Substitution series for a minibinder against a Methylophaga DUF3617 protein

The target is a DUF3617 family protein from Methylophaga, and the sequence used may represent one domain of it. The binding site consists largely of strands and loops, with a small helical contribution, and mixes methionines and aromatic residues with polar side chains.

Target sequence: MQSLTRFSVLIASLFSISATALAETPNLQPGLWEYTSTTTMEGPMNFPPQTASNQECLTQAQLDKGQDVINMPEECDITQSDIKRDRVDYAASCNMDGMTTIFKGYANFKGNRIEGKMTSEMNTPIGPVNMKTDYSGERIGECSP

Starting binder sequence: NKRPVANFIAFPVKMAALAKEAARKIGEIRASGLSEEEKERLIEEVLREGRRKWRDTAHPPFQ

Predicted starting complex, target first:
């Protein structure tokens, strides 16, 4: 049981392990996060930029599932996702009241900070409307028990 | 399994829906047989309502 052929079989087993290691965990710390986003509109309507903030708990379980870090609202499905340790590029299709809107974006993962952009190009009866959102997040503490 | 982790995306999704609805209303007003003065008044009202809804989305009524 000491043939070089047996070693070759074990090396082939390592290929399987390497394939399973291709998925990367996002470079983010679990905890309580504060997110801020600013949305701007380009097109025929003059809506001023609008900023929103909220706090949410990011859990280790969500980090372990990678894609859940940029989890969309219930109205949305992620249609494209390319997740790396320090970045995700994504697309989503969202349906609200029978209206479908396509979003595309990215997020950069910086350990205790996240930043990114999201865009949507919409056709409307009065011309194209382009929305852009700049967002950031920062870990501010521990989640509540 | 679609629980939001980073809810900053839900905000622009709601705002896109508001934008589409406002644009639909403006399109209907422009296609109407109303005078130009009345069209301008009604479009301004749609825009004022839309701007209020933008603000309310960013500043929810409950703590």
């Amino acid at each position: 049981m000491q043939s070089l052929t047996r070693f070759s079989v074990l090396i082939a087993s390592l290929f399987s392990i390497s394939a399973t290691a291709l998925a990367e965990t996002p470079n983010l710390q679990p905890g309580l996060w504060e997110y801020t986003s600013t949305t701007t509109m380009e097109g025929p309507m003059n809506f001023p930029p609008q900023t929103a903030s909220n706090q949410e708990c990011l859990t280790q379980a969500q980090l372990d599932k990678g894609q859940d870090v940029i989890n969309m609202p219930e109205e949305c499905d992620i249609t494209q996702s390319d997740i790396k340790r320090d970045r995700v590029d994504y697309a989503a299709s969202c349906n609200m009241d029978g209206m479908t809107t396509i979003f595309k974006g990215y997020a950069n993962f910086k350990g205790n900070r996240i930043e990114g952009k999201m865009t949507s190009e919409m056709n409307t009866p009065i011309g194209p409307v382009n929305m852009k959102t700049d967002y950031s997040g920062e870990r501010i503490g521990e989640c509540s028990p | 399994n679609k629980r939001p982790v980073a809810n900053f995306i839900a905000f622009p999704v709601k705002m896109a829906a508001l934008a589409k609805e406002a644009a639909r209303k403006i399109g209907e007003i422009r296609a109407s047989g109303l005078s130009e003065e009345e069209k301008e008044r009604l479009i301004e009202e749609v825009l004022r309502e839309g701007r209020r809804k933008w603000r309310d989305t960013a500043h929810p009524p409950f703590q």

All structures and outcomes described here are computed predictions, and no binding has been measured. The binder has 63 residues and two helices. Helix 1 supplies most of the starting interface, while helix 2 meets the target around Phe47 and Gln50. Each design is built from and compared with the working design, meaning the best variant so far. Substitutions always refer to the binder.

Design 1 carries p.Ile26Met, and its predicted affinity is flat. Ile26 in helix 1 rests against target loop residues Met45 and Ile126, and methionine reaches the same pair, suggesting that either hydrophobic shape fits. A backbone hydrogen bond from binder Lys2 to target Asn71 disappears without evident cost. The starting sequence remains the working design.

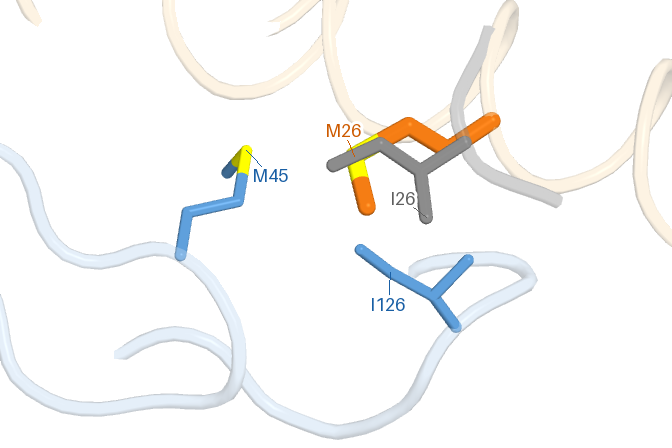
The p.Ile26Met site beside target Met45 and Ile126, with the old side chain in gray, the new one in orange and target residues in blue. Only one of the repeated predictions is pictured each time, with dashes for its possible hydrogen bonds; some don't hold up in repeat predictions, and the text doesn't count them.

Design 2 tries p.Asn7Asp + p.Phe8Val, and modelled binding holds steady. In helix 1, Asn7 donates or accepts a hydrogen bond with target Glu56, whereas the like-charged aspartate only grazes that residue. Phe8 contacts target Tyr35 and Tyr135, and the smaller valine keeps only Tyr135. A new hydrogen bond from binder His59 to the backbone of target Thr51 may offset these losses. Neither substitution is kept.

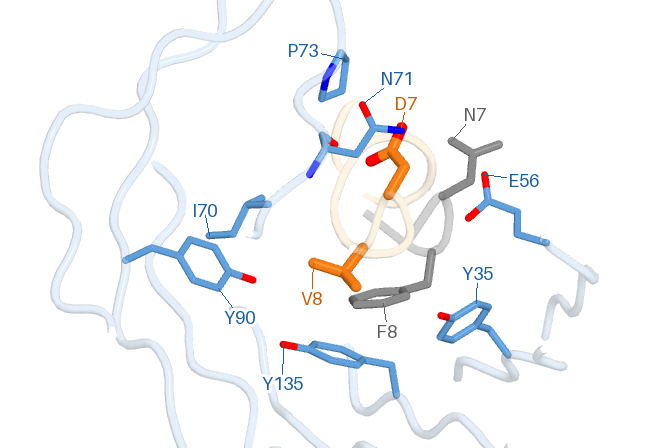
The p.Asn7Asp + p.Phe8Val sites with target residues including Tyr35, Glu56 and Tyr135.

Design 3, the p.Asn7Glu variant, is predicted to bind about as well as the working design. Glutamate gives up the hydrogen bond to target Glu56 and lies against target Asn54, and binder Lys2 again loses its bond to target Asn71. The hydrogen bond at position 7 thus appears dispensable. Asn7 stays.

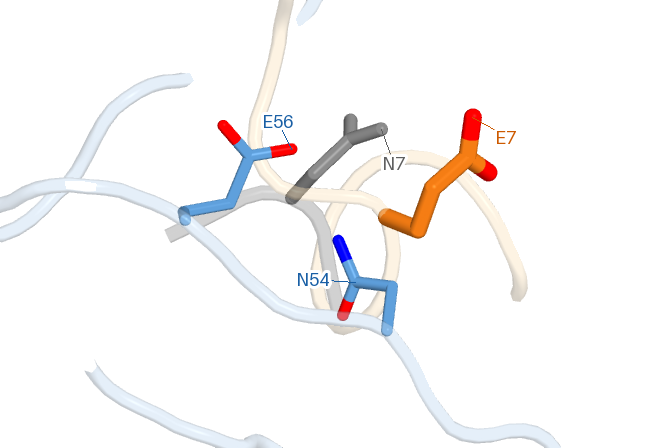
The p.Asn7Glu site with target Asn54 and Glu56.

For design 4, p.Phe11Arg, the prediction is enhanced binding. Phe11 in helix 1 lies along target strand residues Gln50, Thr51 and Ala52, while arginine only brushes target Ala52 and Asn54. Binder His59 now hydrogen bonds to target Gln50 and contacts Ala52, although binder Lys2 loses its bond to target Asn71. Removing the ring may let helix 2 settle onto this rather polar strand. This variant becomes the working design.

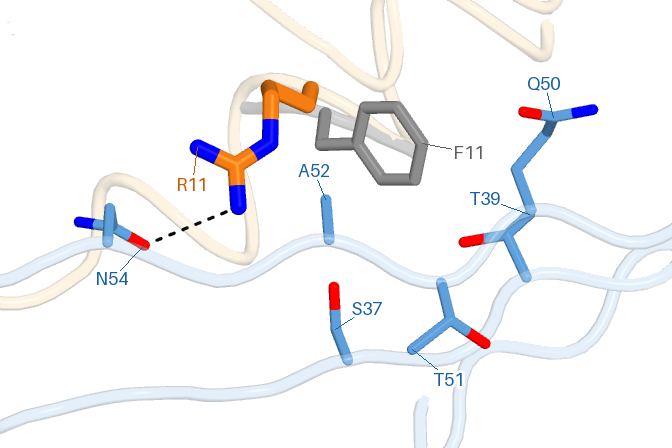
The p.Phe11Arg site with target residues including Gln50, Thr51, Ala52 and Asn54.

Design 5 carries p.Pro12Asp + p.Pro60Ala, and its predicted affinity is up. In helix 1, Asp12 keeps the proline's contacts with target Met118 and Thr133, adds Met131 and hydrogen bonds to Thr133. In the binder's C-terminal loop, Pro60 has no stable partner, and alanine lightly touches target Asn54. Elsewhere, binder Arg3 gains a salt bridge to target Asp68 and binder Arg11 a hydrogen bond to target Ser37, while binder Asn7 and Met15 lose contact with target Glu56 and Gln50, respectively. Proline lacks the amide hydrogen used in helical bonding, so its removal may relax helix 1, but neither substitution is tested alone. Both are carried forward.

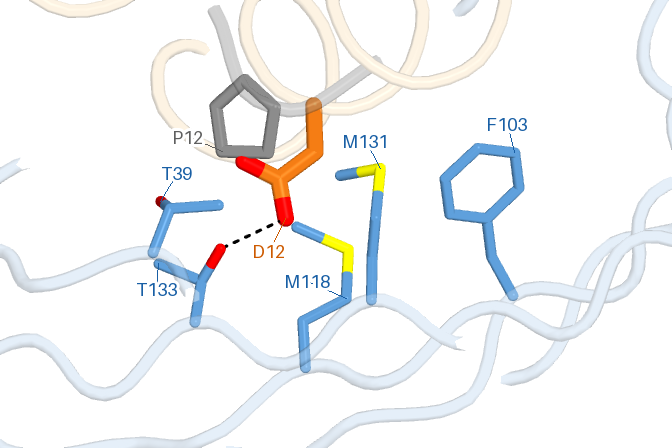
The p.Pro12Asp site with target residues including Met118, Met131 and Thr133.

Design 6 tries p.Arg3Gln, and modelled binding rises. Arg3, in the N-terminal loop, engages target Asp68 through a salt bridge and a hydrogen bond to its backbone. Glutamine instead bonds to the backbone of target Gln62 and Lys65 and sits against Gln62 and Val69. The backbone of binder Asn1 also gains a bond to target Gln62. The shorter, neutral side chain may seat the loop well enough to outweigh the lost charge pair. Gln3 joins the working design.

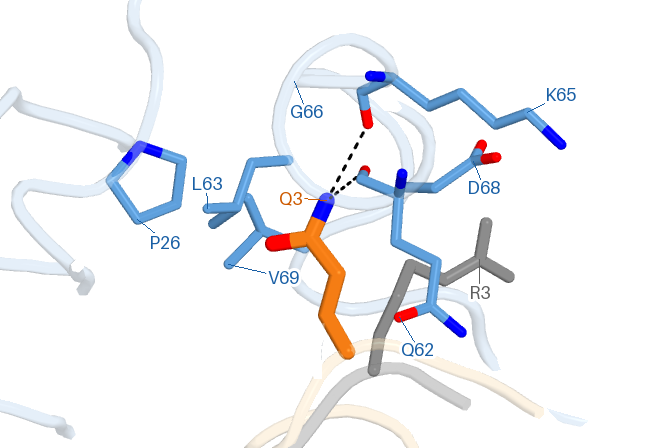
The p.Arg3Gln site with target residues including Gln62, Lys65, Asp68 and Val69.

Design 7, the p.Val13Tyr variant, is expected to be about as good a binder as the working design. Val13 in helix 1 contacts target Pro73, Met96 and Phe103, and tyrosine extends this to Cys76 and Cys94. However, binder Asp12 loses target Met131, and binder Lys20 its bond to the target Met96 backbone. Gains and losses may cancel, and valine is retained.

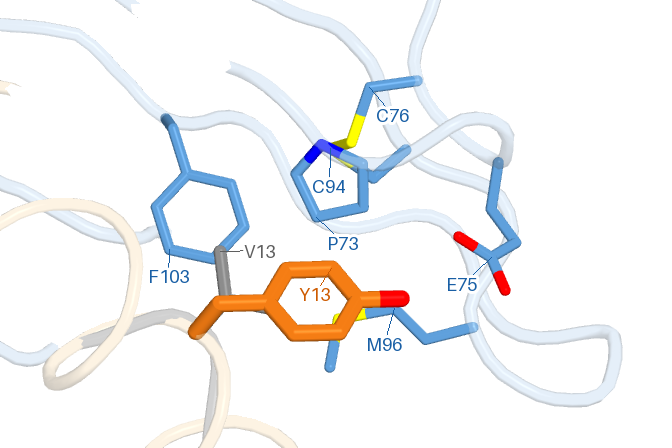
The p.Val13Tyr site with target residues including Pro73, Cys76, Cys94, Met96 and Phe103.

For design 8, p.Trp54Phe, the prediction is essentially unchanged binding. Trp54 in helix 2 sits among target Thr39, Met41, Phe47, Gln50 and Met131 and hydrogen bonds to the Pro48 backbone. Phenylalanine, lacking the indole nitrogen, loses that bond as well as the Thr39 contact, and binder Ala19 shifts from target Met122 to Met41. A smaller aromatic ring seems sufficient, but it is not adopted.

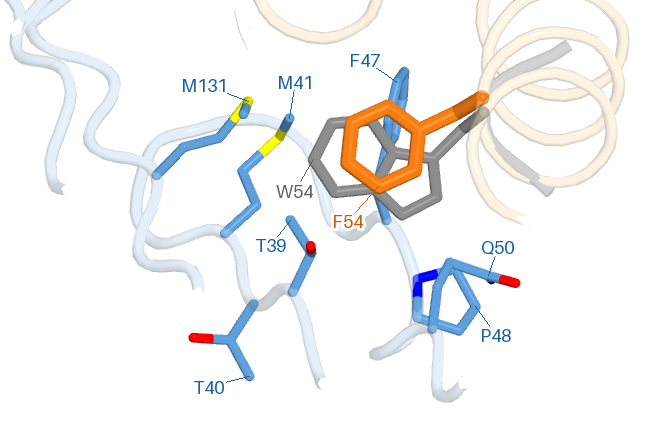
The p.Trp54Phe site with target residues including Thr39, Met41, Phe47 and Pro48.

Design 9 carries p.Asp12Trp + p.Trp54Phe, and its predicted affinity is level. Trp12 trades the hydrogen bond to target Thr133 for contacts with Phe103 and Ser120, keeping Met118 and Met131. Binder Phe54 again lacks the bond to target Pro48 but here retains Thr39. Because p.Trp54Phe is neutral alone, position 12 appears to accept a large aromatic group in place of an acid. The working design is unchanged.

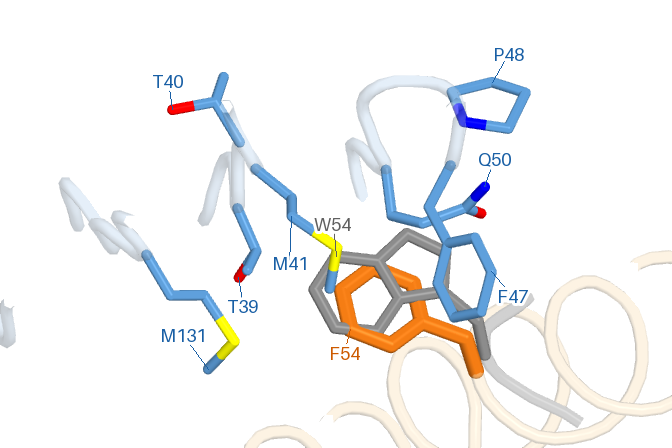
The p.Trp54Phe site in design 9 with target residues including Thr39, Phe47, Gln50 and Met131.

Design 10 tries p.Phe62Val, and modelled binding drops. Phe62 in the C-terminal loop spans target strand residues Asn54 and Glu56, whereas valine reaches only Asn54. At the binder's other end, Gln3, Pro4 and Val5 lose their respective interactions with target Lys65, Ile114 and Phe109, and new contacts further along helix 1 do not compensate. The broad ring may help hold both ends of the binder in position. Phe62 stays.

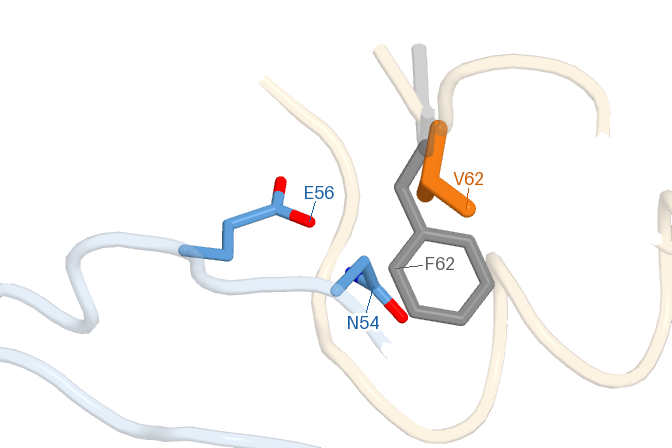
The p.Phe62Val site with target Asn54 and Glu56.

Design 11, the p.Val5Trp + p.Ile26Trp variant, is predicted to be a worse binder than the working design. Val5, early in helix 1, contacts target Tyr90 and Phe109. Tryptophan loses Tyr90 and spreads across target Val69, Val88, Ala107, Phe109 and Ile114. Binder Trp26 keeps target Met45 and Ile126 and adds Pro44. The binder's N-terminus rearranges, with Lys2 gaining contacts while Asn1 and Gln3 lose hydrogen bonds to target Gln62 and Lys65. Crowding at position 5 is a plausible cause, although Trp26 cannot be excluded. Both substitutions are discarded.

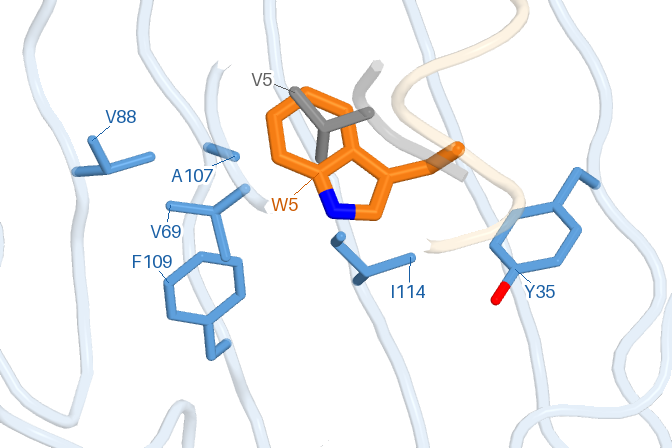
The p.Val5Trp site, with the old binder laid onto the new pose, near target residues including Val69, Val88, Phe109 and Ile114.

For design 12, p.Lys14Arg, the prediction is no appreciable effect on binding. Neither basic side chain makes a lasting target contact from this helix 1 position, which probably explains the tolerance. Binder Val13 loses contact with target Met96, and the substitution is not kept.

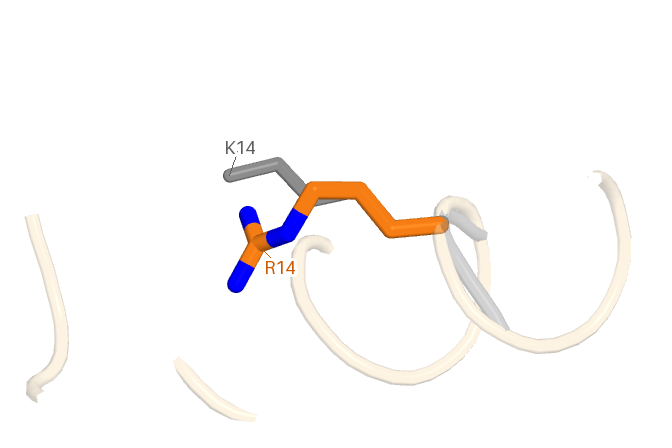
The p.Lys14Arg site, with no target residue close enough to draw.

Design 13 carries p.Gln3Leu + p.Asp12Asn, and its predicted affinity is flat. The Leu3 side chain cannot form glutamine's hydrogen bonds, but it keeps target Gln62 and Val69 and adds Leu63. Binder Asn12 hydrogen bonds to target Ser120 and Thr133 and retains Met118, while losing Met131. Unless opposing effects cancel, neither a polar group at position 3 nor a charge at position 12 is required. Gln3 and Asp12 remain.

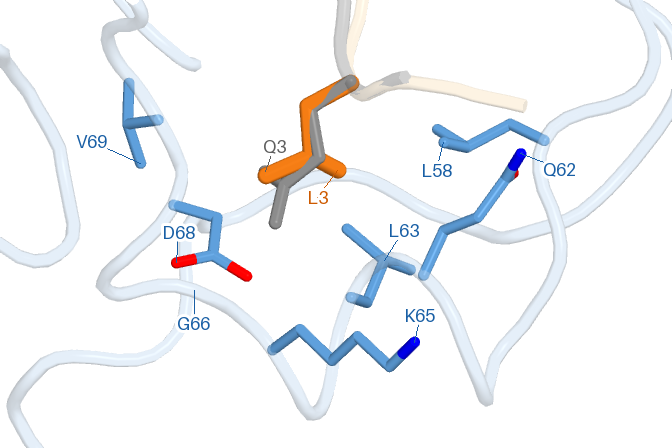
The p.Gln3Leu site with target residues including Gln62, Leu63, Lys65 and Val69.

Design 14 tries p.Leu18Val, and modelled binding holds steady. Leu18 in helix 1 has no consistent target partner, and valine only skims target Phe47, so the position appears peripheral. Binder Lys20 loses its bond to the target Met96 backbone. Leucine is retained.

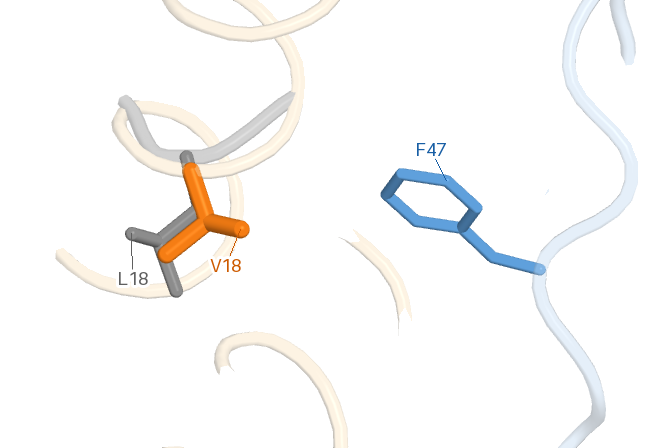
The p.Leu18Val site with target Phe47.

Design 15, the p.Asn1Gln variant, is predicted to bind about as well as the working design. The terminal Asn1 hydrogen bonds to target Glu56 and, through its backbone, to Gln62. The longer glutamine bonds to Gln62 alone, suggesting that the chain end accommodates more than one polar arrangement. The substitution is not carried forward.

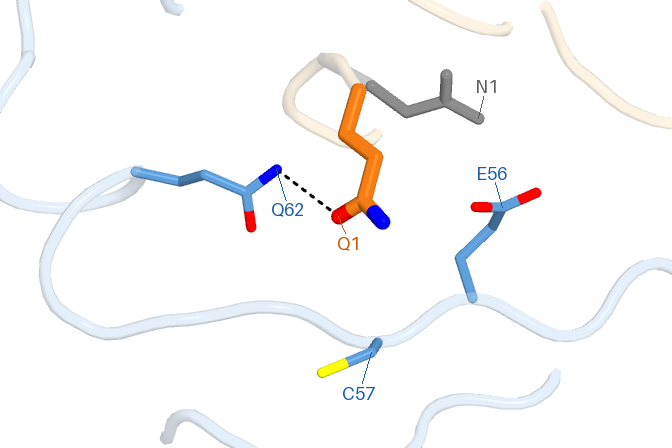
The p.Asn1Gln site with target Glu56, Cys57 and Gln62.

For design 16, p.Asp12Glu, the prediction is little change in binding. Glutamate preserves the aspartate's contacts, reaches target Phe103 and adds a hydrogen bond to Ser120. Meanwhile, binder Ile9, Met15 and Ala19 lose target Met118, Met131 and Met122, respectively. The extra reach may come at the expense of packing along helix 1, and Asp12 stays.

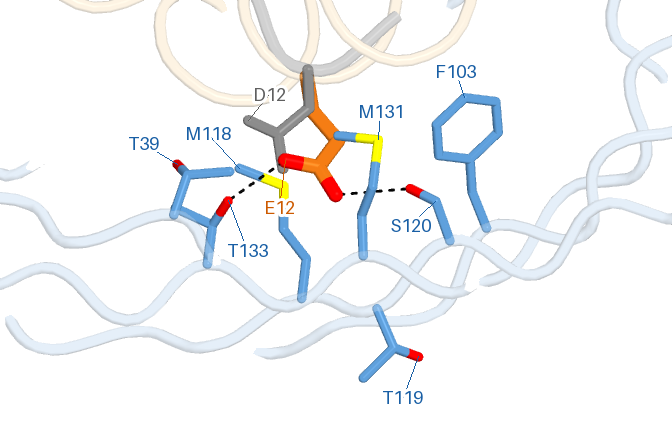
The p.Asp12Glu site with target residues including Phe103, Met118, Ser120 and Thr133.

Design 17 carries p.Ala16Ile + p.Ala19Val, and its predicted affinity is level. In helix 1, Ala16 touches target Phe103 and Met122, and isoleucine adds Met96, Thr101, Ser120 and Met131. Binder position 19 exchanges target Met122 for Met41, Phe47 and Val129. Neighboring contacts shift, with binder Val13 losing target Met96 and Phe103, so the added bulk seems mainly to redistribute packing. Both alanines are retained.

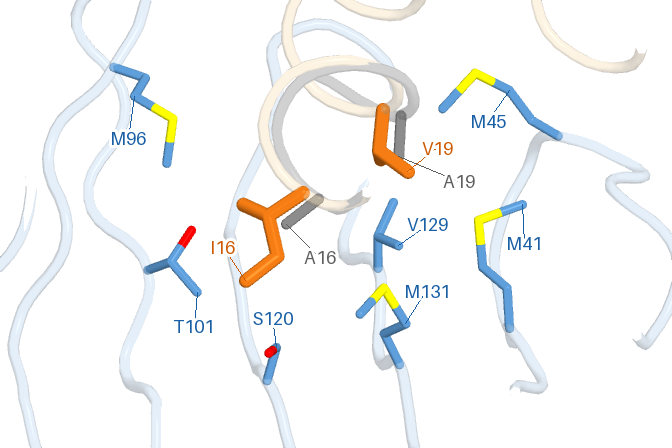
The p.Ala16Ile + p.Ala19Val sites with target residues including Met41, Met96, Val129 and Met131.

Design 18 tries p.Gln3Leu + p.Lys20Ala, and modelled binding stays about the same. Leu3 again exchanges hydrogen bonds for contact with target Leu63. Binder Lys20, in helix 1, bonds to target Thr101 and the backbone of Met96 and Met99. Alanine forfeits these bonds but touches target Met96, Met99 and Met122. A new salt bridge between binder Arg24 and target Asp97 may compensate. Neither substitution is kept.

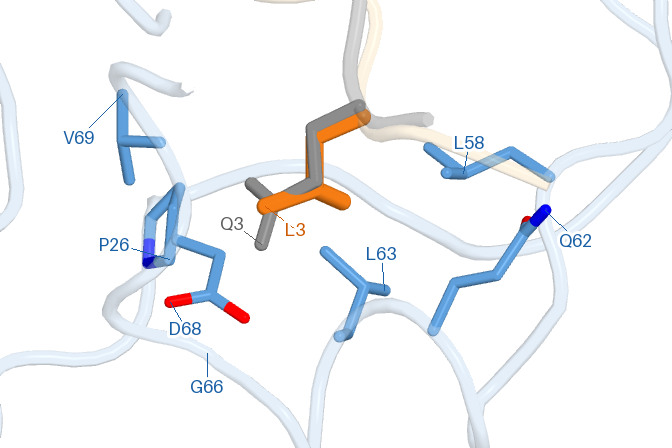
The p.Gln3Leu site in design 18 with target residues including Gln62, Leu63 and Val69.

The best variant overall is design 6, which differs from the start by p.Arg3Gln + p.Phe11Arg + p.Pro12Asp + p.Pro60Ala. It is predicted to bind far better than the starting sequence, and its interface is modelled with confidence.

Final binder sequence: NKQPVANFIARDVKMAALAKEAARKIGEIRASGLSEEEKERLIEEVLREGRRKWRDTAHAPFQ

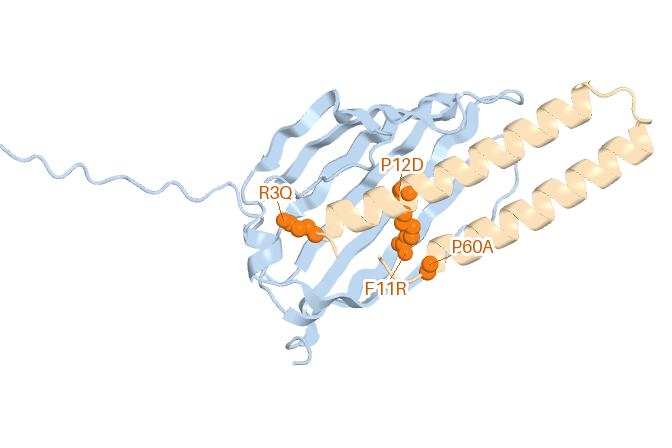
The whole final complex, with the target in pale blue, the binder in pale orange and side chains that differ from the start as orange spheres.

The predictions favor a binder that lays a largely hydrophobic helix across the target's methionine-rich and aromatic surface. Binder Pro4, Val5, Phe8, Ile9, Val13, Met15 and Ala16 form this face, while Ala23, Ile26 and Leu47 cover target Met45. An aromatic residue at binder position 54, either tryptophan or phenylalanine, fills the patch around target Met41 and Phe47. Along the more polar strands, the favored binder has Arg11 bonded to target Ser37 and Asn54, His59 bonded to target Gln50, and Phe62 over target Asn54 and Glu56.

At binder position 3, the predictions prefer glutamine to arginine, and leucine appears comparable in paired substitutions. Position 12 accepts aspartate or glutamate and, alongside other substitutions, asparagine or tryptophan, so no particular side-chain chemistry stands out there. The predictions argue against phenylalanine at 11, valine at 62, the proline pair at 12 and 60, and the tryptophan pair at 5 and 26. Larger side chains at 13, 16 and 19 touch more of the target but bring no predicted gain in affinity.